Interviewer: The target is a polymerase nucleotidyl transferase domain-containing protein, with this sequence: MERDTRTPSDEMLERVLRAADYRPSLPLADFASQISALAAKRGIERVRVFGSIVRGEDHFDSDIDLLVSPRPHVDLLDLALFAEEVRVMTGFPVDVVADTSDAPRVIDAAREAVGL

The starting minibinder is: PSRKMRQVENLIGLIRGGNRTLVDNVDRFLRAVEASGEVFSEGDRALLDELRRAVDEALAAIAAQ

The two are predicted to dock like this:
């Protein structure tokens, strides 16, 4: 398979990101207002963060974990589109969990979640 | 662009915005690379050059405050 040497290699990109200590908490903080605005446009009233970011344990390989409070008409597609918009903006995988159930996973997320 | 490429683009933006920790970390990395004598592809060299410009611009902006 022929490599394209005119663009940065995956190895160099990773070296840079690791040397910088680049991790999800950084763009999340920088884009907090824009993320909140995207959420509001899609009918999401509240965005909270949970998981490794809240515990200060995020690193290069970490995901962004968001707990959201959707209005009644917001469906799974809306949440998926919001997650994709945040992924594109930040460059990290995004997991969006709605706070609308009593599932143990949701309860645990809500226990540690912090406002964006 | 790939995930890592998007992340590096975001990193460069944060550096130009004056995030001091990122500026210092990347400056340290660039100094080590520059001292190493390592040979790079055209694409890797271009990225390293852009990072050097971003770090130098950020340091100059910080010094002007």
């Amino acid at each position: 398979m022929e490599r394209d040497t005119r663009t940065p290699s995956d190895e160099m990109l990773e070296r840079v990101l690791r040397a910088a200590d680049y991790r999800p908490s950084l763009p999340l903080a920088d884009f907090a207002s824009q993320i909140s605005a995207l959420a509001a446009k899609r009918g999401i009233e509240r965005v909270r963060v949970f998981g490794s970011i809240v515990r200060g344990e995020d690193h290069f390989d970490s995901d962004i974990d968001l707990l959201v409070s959707p209005r009644p008409h917001v469906d799974l597609l809306d949440l998926a589109l919001f997650a994709e918009e945040v992924r594109v903006m930040t460059g990290f995988p995004v997991d969006v969990v709605a706070d609308t159930s009593d599932a143990p996973r949701v309860i645990d997320a809500a226990r540690e979640a912090v406002g964006l | 662009p790939s995930r890592k490429m998007r992340q590096v683009e975001n990193l460069i933006g944060l550096i130009r915005g004056g995030n001091r920790t990122l500026v210092d970390n990347v400056d340290r990395f660039l100094r080590a690379v520059e001292a190493s004598g390592e040979v790079f592809s055209e694409g890797d060299r271009a990225l390293l050059d852009e990072l050097r410009r971003a770090v130098d611009e950020a340091l100059a902006a910080i010094a002007a405050q």

Designer: Every structure and binding effect we discuss is a computational prediction, not a measurement.

Interviewer: The first mutant combines K4A, V26I, V33T and F40I. What do the original residues touch, and what happens?

Designer: Binder Lys4 forms salt bridges with target Asp10 and Glu14, while Val26 meets target Ala20, Val33 grazes Arg15 and Phe40 rests on Met12. Predicted affinity holds steady, so the starting design remains the current lead. Ala4 keeps only target Leu13, and binder Phe29 reaches Met12 as Ile40 withdraws. The salt bridges may be dispensable.

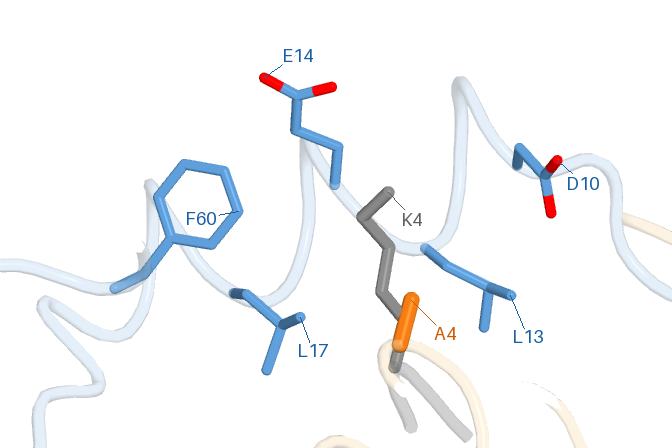
K4A is shown with the old side chain gray, the new one orange, and target Asp10, Leu13, Glu14, Leu17 and Phe60 blue. These views use one predicted model apiece and draw its polar contacts as dashes; a bond that most other predictions lack is treated as absent in the text.

Interviewer: What about S2D, M5Q, L11H and E42D?

Designer: Binder Ser2 grazes target Leu13, Met5 covers Pro8 and Leu13, Leu11 meets Ala20 and Tyr22, and Glu42 touches Arg6. Predicted affinity hardly moves, and the swaps are dropped. His11 lies against target Leu17 and Tyr22, Gln5 and Asp42 make little contact, and Asp2 nears the like-charged target Asp10. The contacts don't explain why this is tolerated.

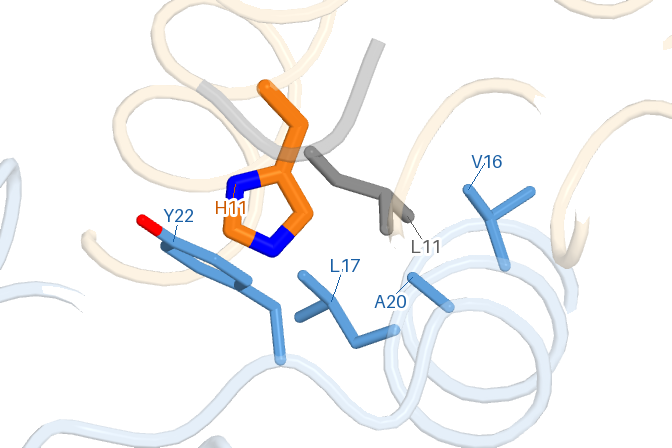
L11H is shown beside target Val16, Leu17, Ala20 and Tyr22.

Interviewer: And L11H with N19S, S41H and L48Y?

Designer: Besides Leu11, this replaces binder Leu48, which sits on target Met12, and loop residues that skim target Leu26 and Thr5. Predicted affinity falls. His11 keeps only target Tyr22, and Tyr48 scarcely reaches Met12. Poorer hydrophobic packing is plausible, but no swap can be blamed alone.

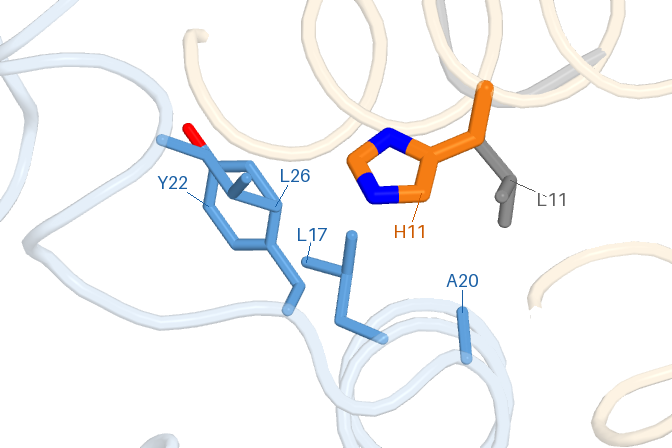
L11H appears with target Leu17, Ala20, Tyr22 and Leu26, the old binder overlaid on the new pose.

Interviewer: Binder Gly17, in helix 1, has no stable target contact. What does G17R do?

Designer: Predicted affinity rises, making this the current lead. Arg17 forms a salt bridge with target Asp30. Its long, positive side chain probably helps by reaching a charge that glycine cannot.

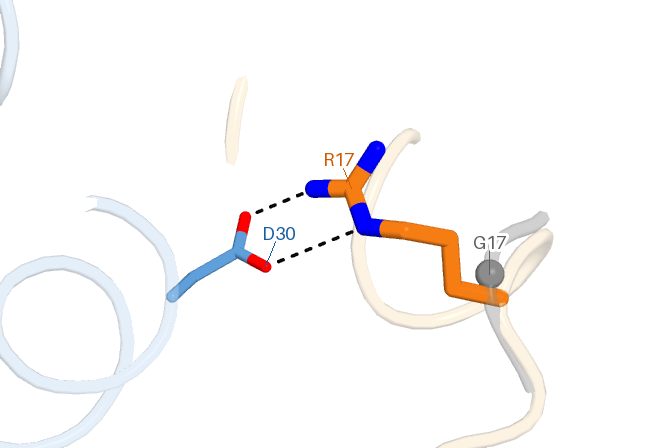
G17R is shown with target Asp30.

Interviewer: Suppose R17M replaces that arginine, the partner of target Asp30.

Designer: Predicted affinity falls. Met17 finds no lasting contact, and binder Arg6 and Gln7 leave target Gly91, although binder Arg3 gains a salt bridge to Asp63. Length without charge seems insufficient.

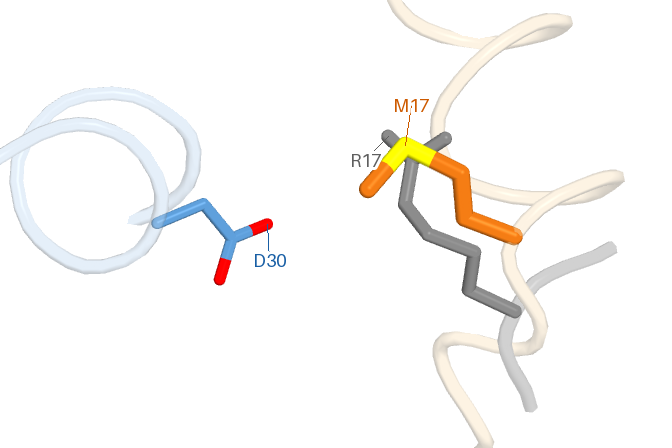
R17M is shown with target Asp30.

Interviewer: And R17N, putting a polar amide in place of the same salt-bridging arginine?

Designer: Again predicted affinity falls, so Arg17 stays. Asn17 doesn't engage the target, and other contacts are unchanged. Since even helix-friendly methionine cannot substitute, arginine's advantage likely comes from charge pairing more than helix stability.

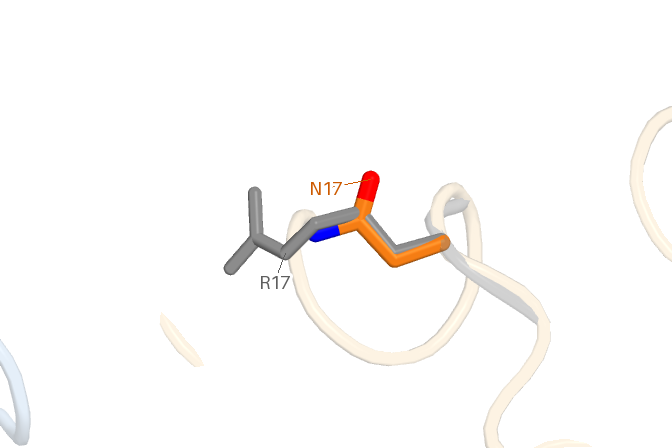
R17N appears with the old binder overlaid on the new pose and no target residue near enough to draw.

Interviewer: Binder Glu42, in helix 3, now only brushes target Thr5 and Arg6. How does E42A fare?

Designer: Predicted affinity is essentially unchanged, and the current lead stands. Ala42 still grazes target Thr5, and the glutamate apparently contributes little.

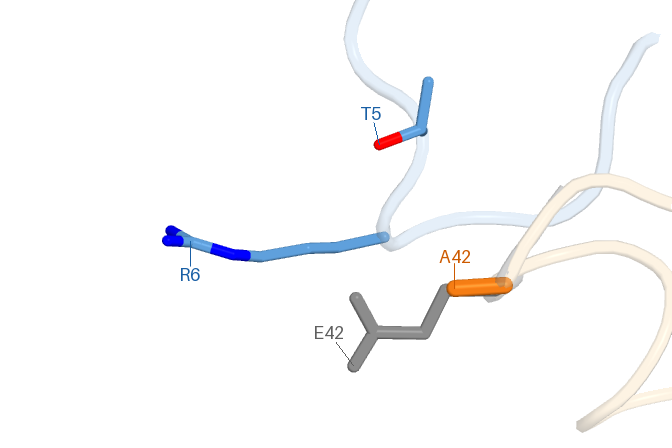
E42A is shown near target Thr5 and Arg6.

Interviewer: What surrounds the site of Q7R, and what follows?

Designer: Binder Gln7, in helix 1, lies against target Leu17, Tyr22, Gly91 and Phe92, hydrogen-bonding to the Gly91 backbone. Predicted affinity rises sharply, and this becomes the current lead. Arg7 keeps those contacts and adds a hydrogen bond to the backbone of target Phe60. Its hydrocarbon stem probably preserves the packing while its guanidinium tip reaches a carbonyl beyond glutamine's range.

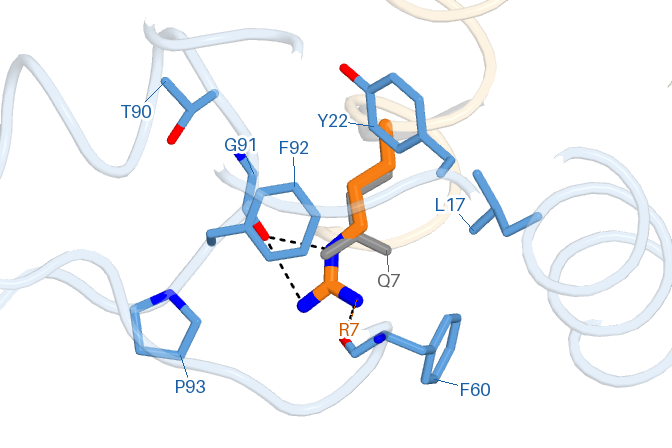
Q7R is shown among target Leu17, Tyr22, Phe60, Gly91 and Phe92.

Interviewer: How about M5V, D44L, L47K and L51H together?

Designer: Binder Met5 touches target Leu13. In helix 3, Asp44 hydrogen-bonds to target Ser9, Leu47 meets Pro8, and Leu51 meets Val16. Predicted affinity falls steeply. Leu44 still touches target Ser9 but cannot form those bonds, Val5 and Lys47 only skim Leu13, and His51 stays on Val16. Losing a polar anchor while making greasy contacts more polar could explain it, though the effects aren't separable.

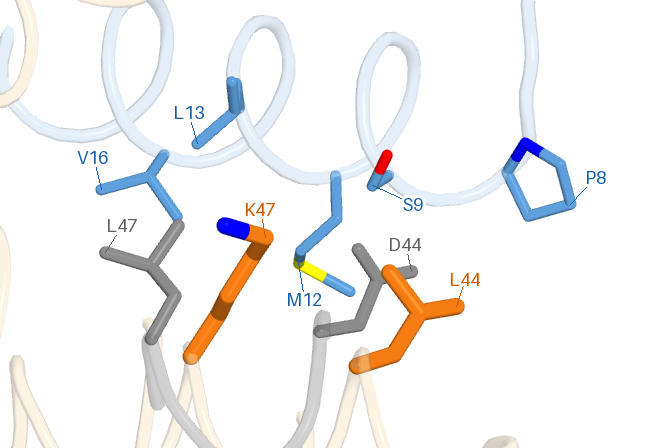
D44L and L47K appear with target Pro8, Ser9, Met12, Leu13 and Val16.

Interviewer: What happens with V8W, N10E, V33Y and G43W?

Designer: Binder Val8 sits on target Leu13 and Leu17, and Val33 grazes Arg15. Binder Asn10 and Gly43 hydrogen-bond to the target backbone at Met89 and Thr5, respectively. There is a large fall in predicted affinity. Those bonds vanish, Glu10 approaches the negative target Asp30, Trp8 keeps only Leu13, and Trp43 lies on target Arg6 and Thr7. Repulsion, bulk and lost bonds may all contribute.

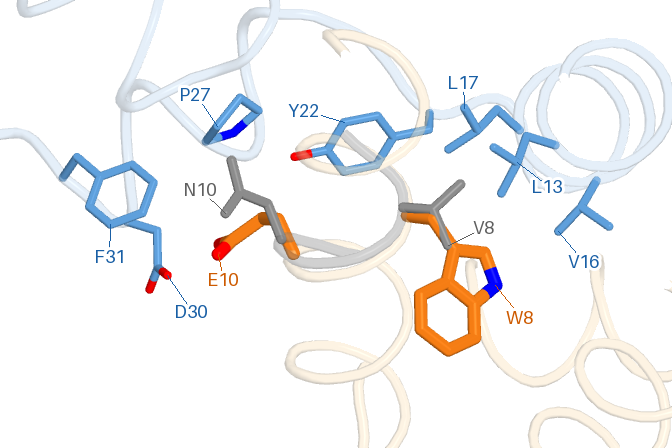
N10E and V8W appear with target Leu13, Leu17, Tyr22, Asp30 and Phe31.

Interviewer: And P1S, K4L, N19H and L47Q?

Designer: Binder Pro1 and Asn19 have no regular partners. Lys4 pairs with target Asp10 and Glu14 and touches Leu13, Leu17 and Phe60, while Leu47 meets target Pro8. Predicted affinity rises, and all four swaps enter the current lead. The Ser1 backbone hydrogen-bonds to target Asp10, and Leu4 lies against Asp10, Leu13 and Phe60. Gln47 spans target Pro8 and Leu13, and His19 brushes Leu26. Binder Arg3 also leaves the like-charged target Arg87. Together these changes may outweigh the lost salt bridges, but none can claim the credit alone.

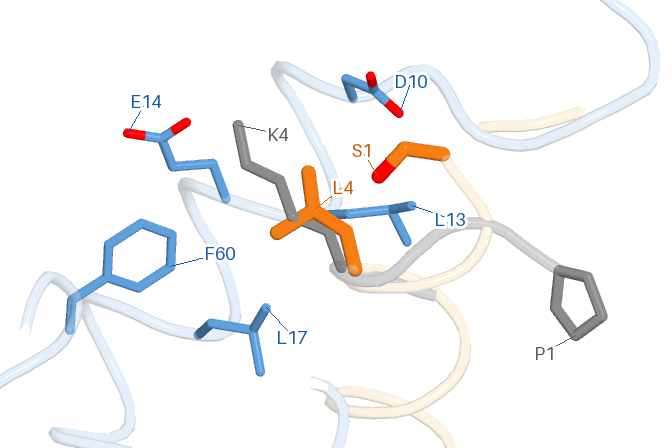
K4L and P1S appear with target Asp10, Leu13, Glu14, Leu17 and Phe60.

Interviewer: Binder Met5 rests on target Pro8 and Leu13. What does M5N do?

Designer: Predicted affinity stays level, and Met5 is retained. The shorter Asn5 only grazes target Leu13, suggesting this packing is optional.

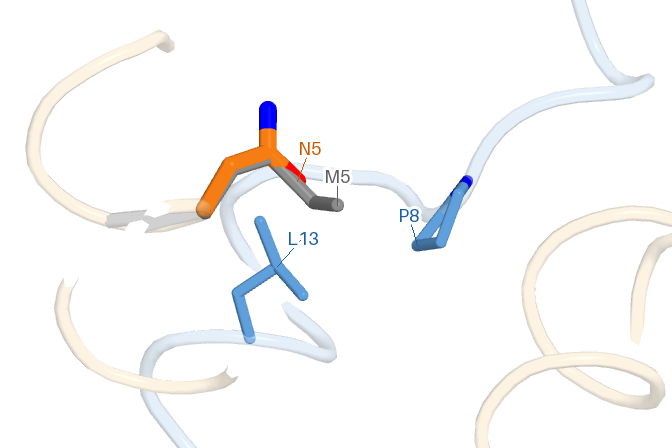
M5N is shown beside target Pro8 and Leu13.

Interviewer: And L48M, where the binder's leucine lies against target Met12?

Designer: There is no real change in predicted affinity, so Leu48 stays. Met48 makes the same contact, and either hydrophobic side chain seems adequate.

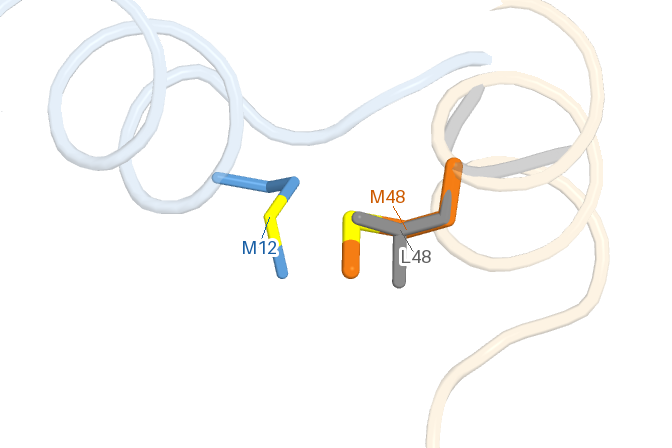
L48M is shown with target Met12.

Interviewer: Binder Arg7 bonds to the target backbone at Phe60 and Gly91. What comes of R7P?

Designer: Predicted affinity falls a long way. Pro7 still touches target Leu17, Tyr22, Gly91 and Phe92, but the hydrogen bonds are gone. Their importance would fit the order of arginine, then glutamine, and proline's poor showing, though proline may also strain the helix.

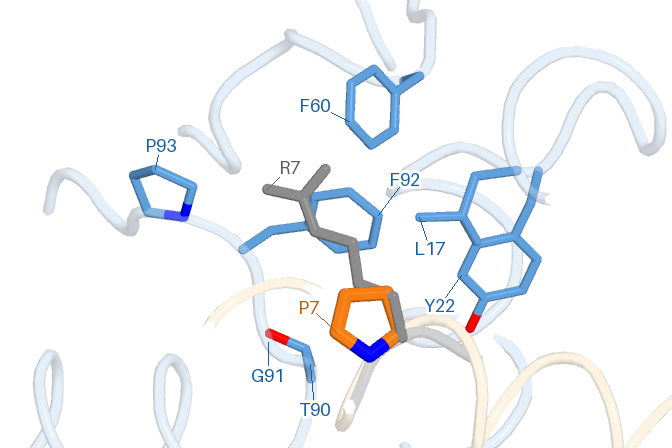
R7P is shown among target Leu17, Tyr22, Phe60, Gly91 and Phe92.

Interviewer: Next door, binder Arg6 hydrogen-bonds to the backbone of target Val88 and touches Met89 and Gly91. What about R6Y?

Designer: Predicted affinity falls. Tyr6 bonds to the target Met89 backbone instead but loses the packing, and binder Met5 leaves target Pro8 and Leu13. A rigid ring may fit this helix end less well than flexible, positive arginine.

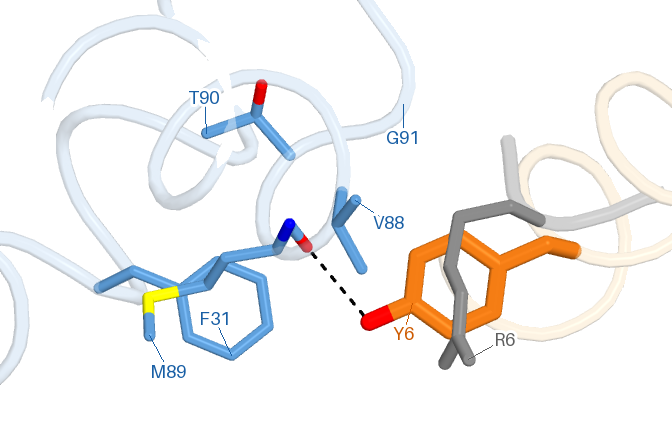
R6Y appears with target Phe31, Val88, Met89, Thr90 and Gly91.

Interviewer: How does a mutant with L14F, V39E, F40P and E50L fare?

Designer: Binder Leu14 touches target Asp30 and Phe40 covers target Met12, while Val39 and Glu50 lack stable contacts. Predicted affinity is about the same, so nothing carries forward. Phe14 spreads across target Tyr22, Leu26, Pro27 and Asp30. Pro40 loses contact, but binder Phe29 again reaches Met12. Gains and losses may cancel.

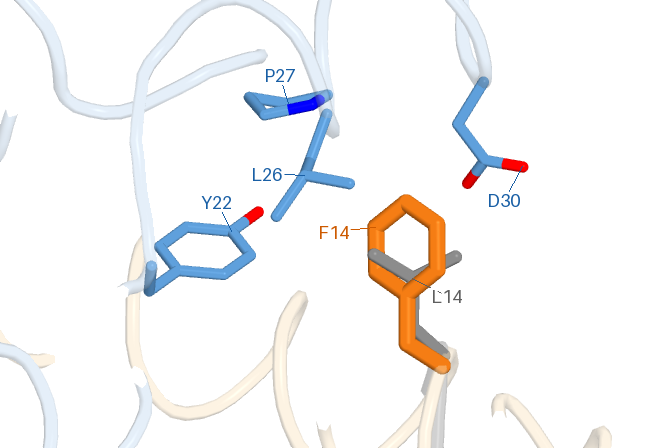
L14F is shown with target Tyr22, Leu26, Pro27 and Asp30.

Interviewer: And L14Y alone, replacing that same leucine beside target Asp30?

Designer: Predicted affinity falls heavily. Tyr14 touches target Tyr22 and hydrogen-bonds to Asp30 and the Leu26 backbone. However, binder Asn10 loses target Phe31 and Met89, and Leu4 loses Phe60. Phenylalanine is tolerated, albeit alongside other swaps, so accommodating the hydroxyl may be what shifts helix 1 off these contacts.

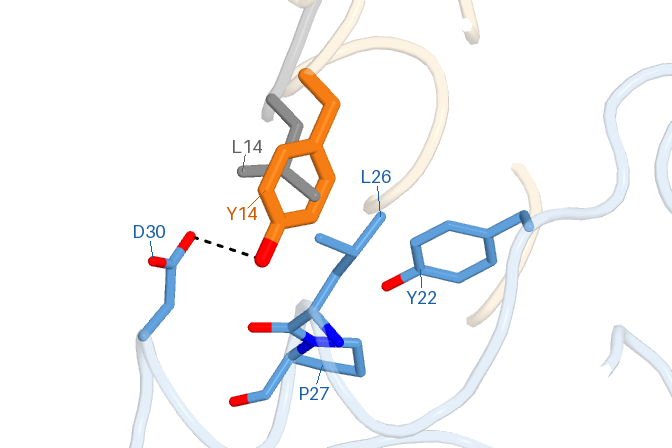
L14Y is shown with target Tyr22, Leu26, Pro27 and Asp30.

Interviewer: Binder Leu22, in helix 2, rests on target Ala20 and Leu26. What does L22V do?

Designer: Predicted affinity barely shifts, and the current lead stands. Val22 only brushes those residues, while binder Leu14 settles onto target Tyr22 and Leu26, perhaps compensating.

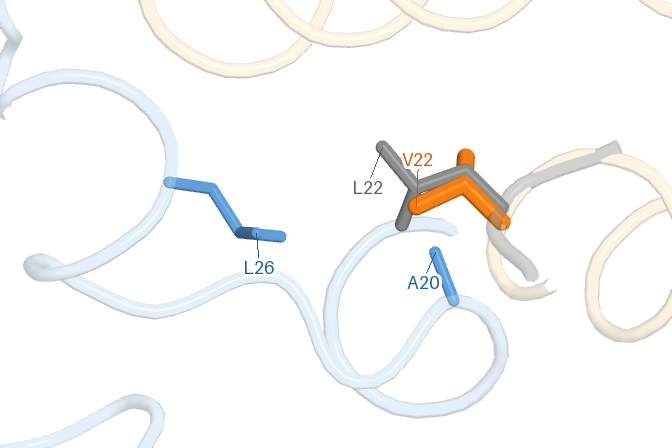
L22V is shown beside target Ala20 and Leu26.

Interviewer: Which design comes out best overall?

Designer: The one carrying P1S, K4L, Q7R, G17R, N19H and L47Q. Its predicted affinity is far above the starting design's, and its interface is modelled with confidence. Its sequence is: SSRLMRRVENLIGLIRRGHRTLVDNVDRFLRAVEASGEVFSEGDRAQLDELRRAVDEALAAIAAQ

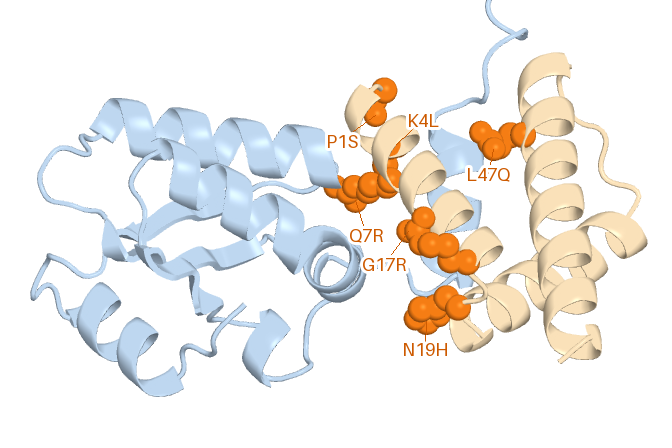
The final complex shows the target pale blue, the binder pale orange, and side chains that differ from the start as orange spheres.

Interviewer: So what does this target want from a binder?

Designer: The predictions most clearly favor arginines along helix 1: Arg7 reaching the target backbone at Phe60 and Gly91, Arg17 pairing with target Asp30, and Arg6 bonding to the target Val88 backbone. Less directly, combined swaps support keeping the hydrogen bonds from binder Asn10, Gly43 and Asp44 to target Met89, Thr5 and Ser9. They also favor medium-sized hydrophobic residues at binder positions 8, 11, 48 and 51, against the target stretch from Met12 to Tyr22. Ser1, Leu4, His19 and Gln47 are favored as a set, while binder positions 5, 22 and 42 tolerate smaller residues.

The predictions argue against proline at binder position 7, neutral residues at 17, tyrosine at 6 or 14, and possibly negative charge near target Asp30. A new contact seems worthwhile only if it leaves the important existing ones in place.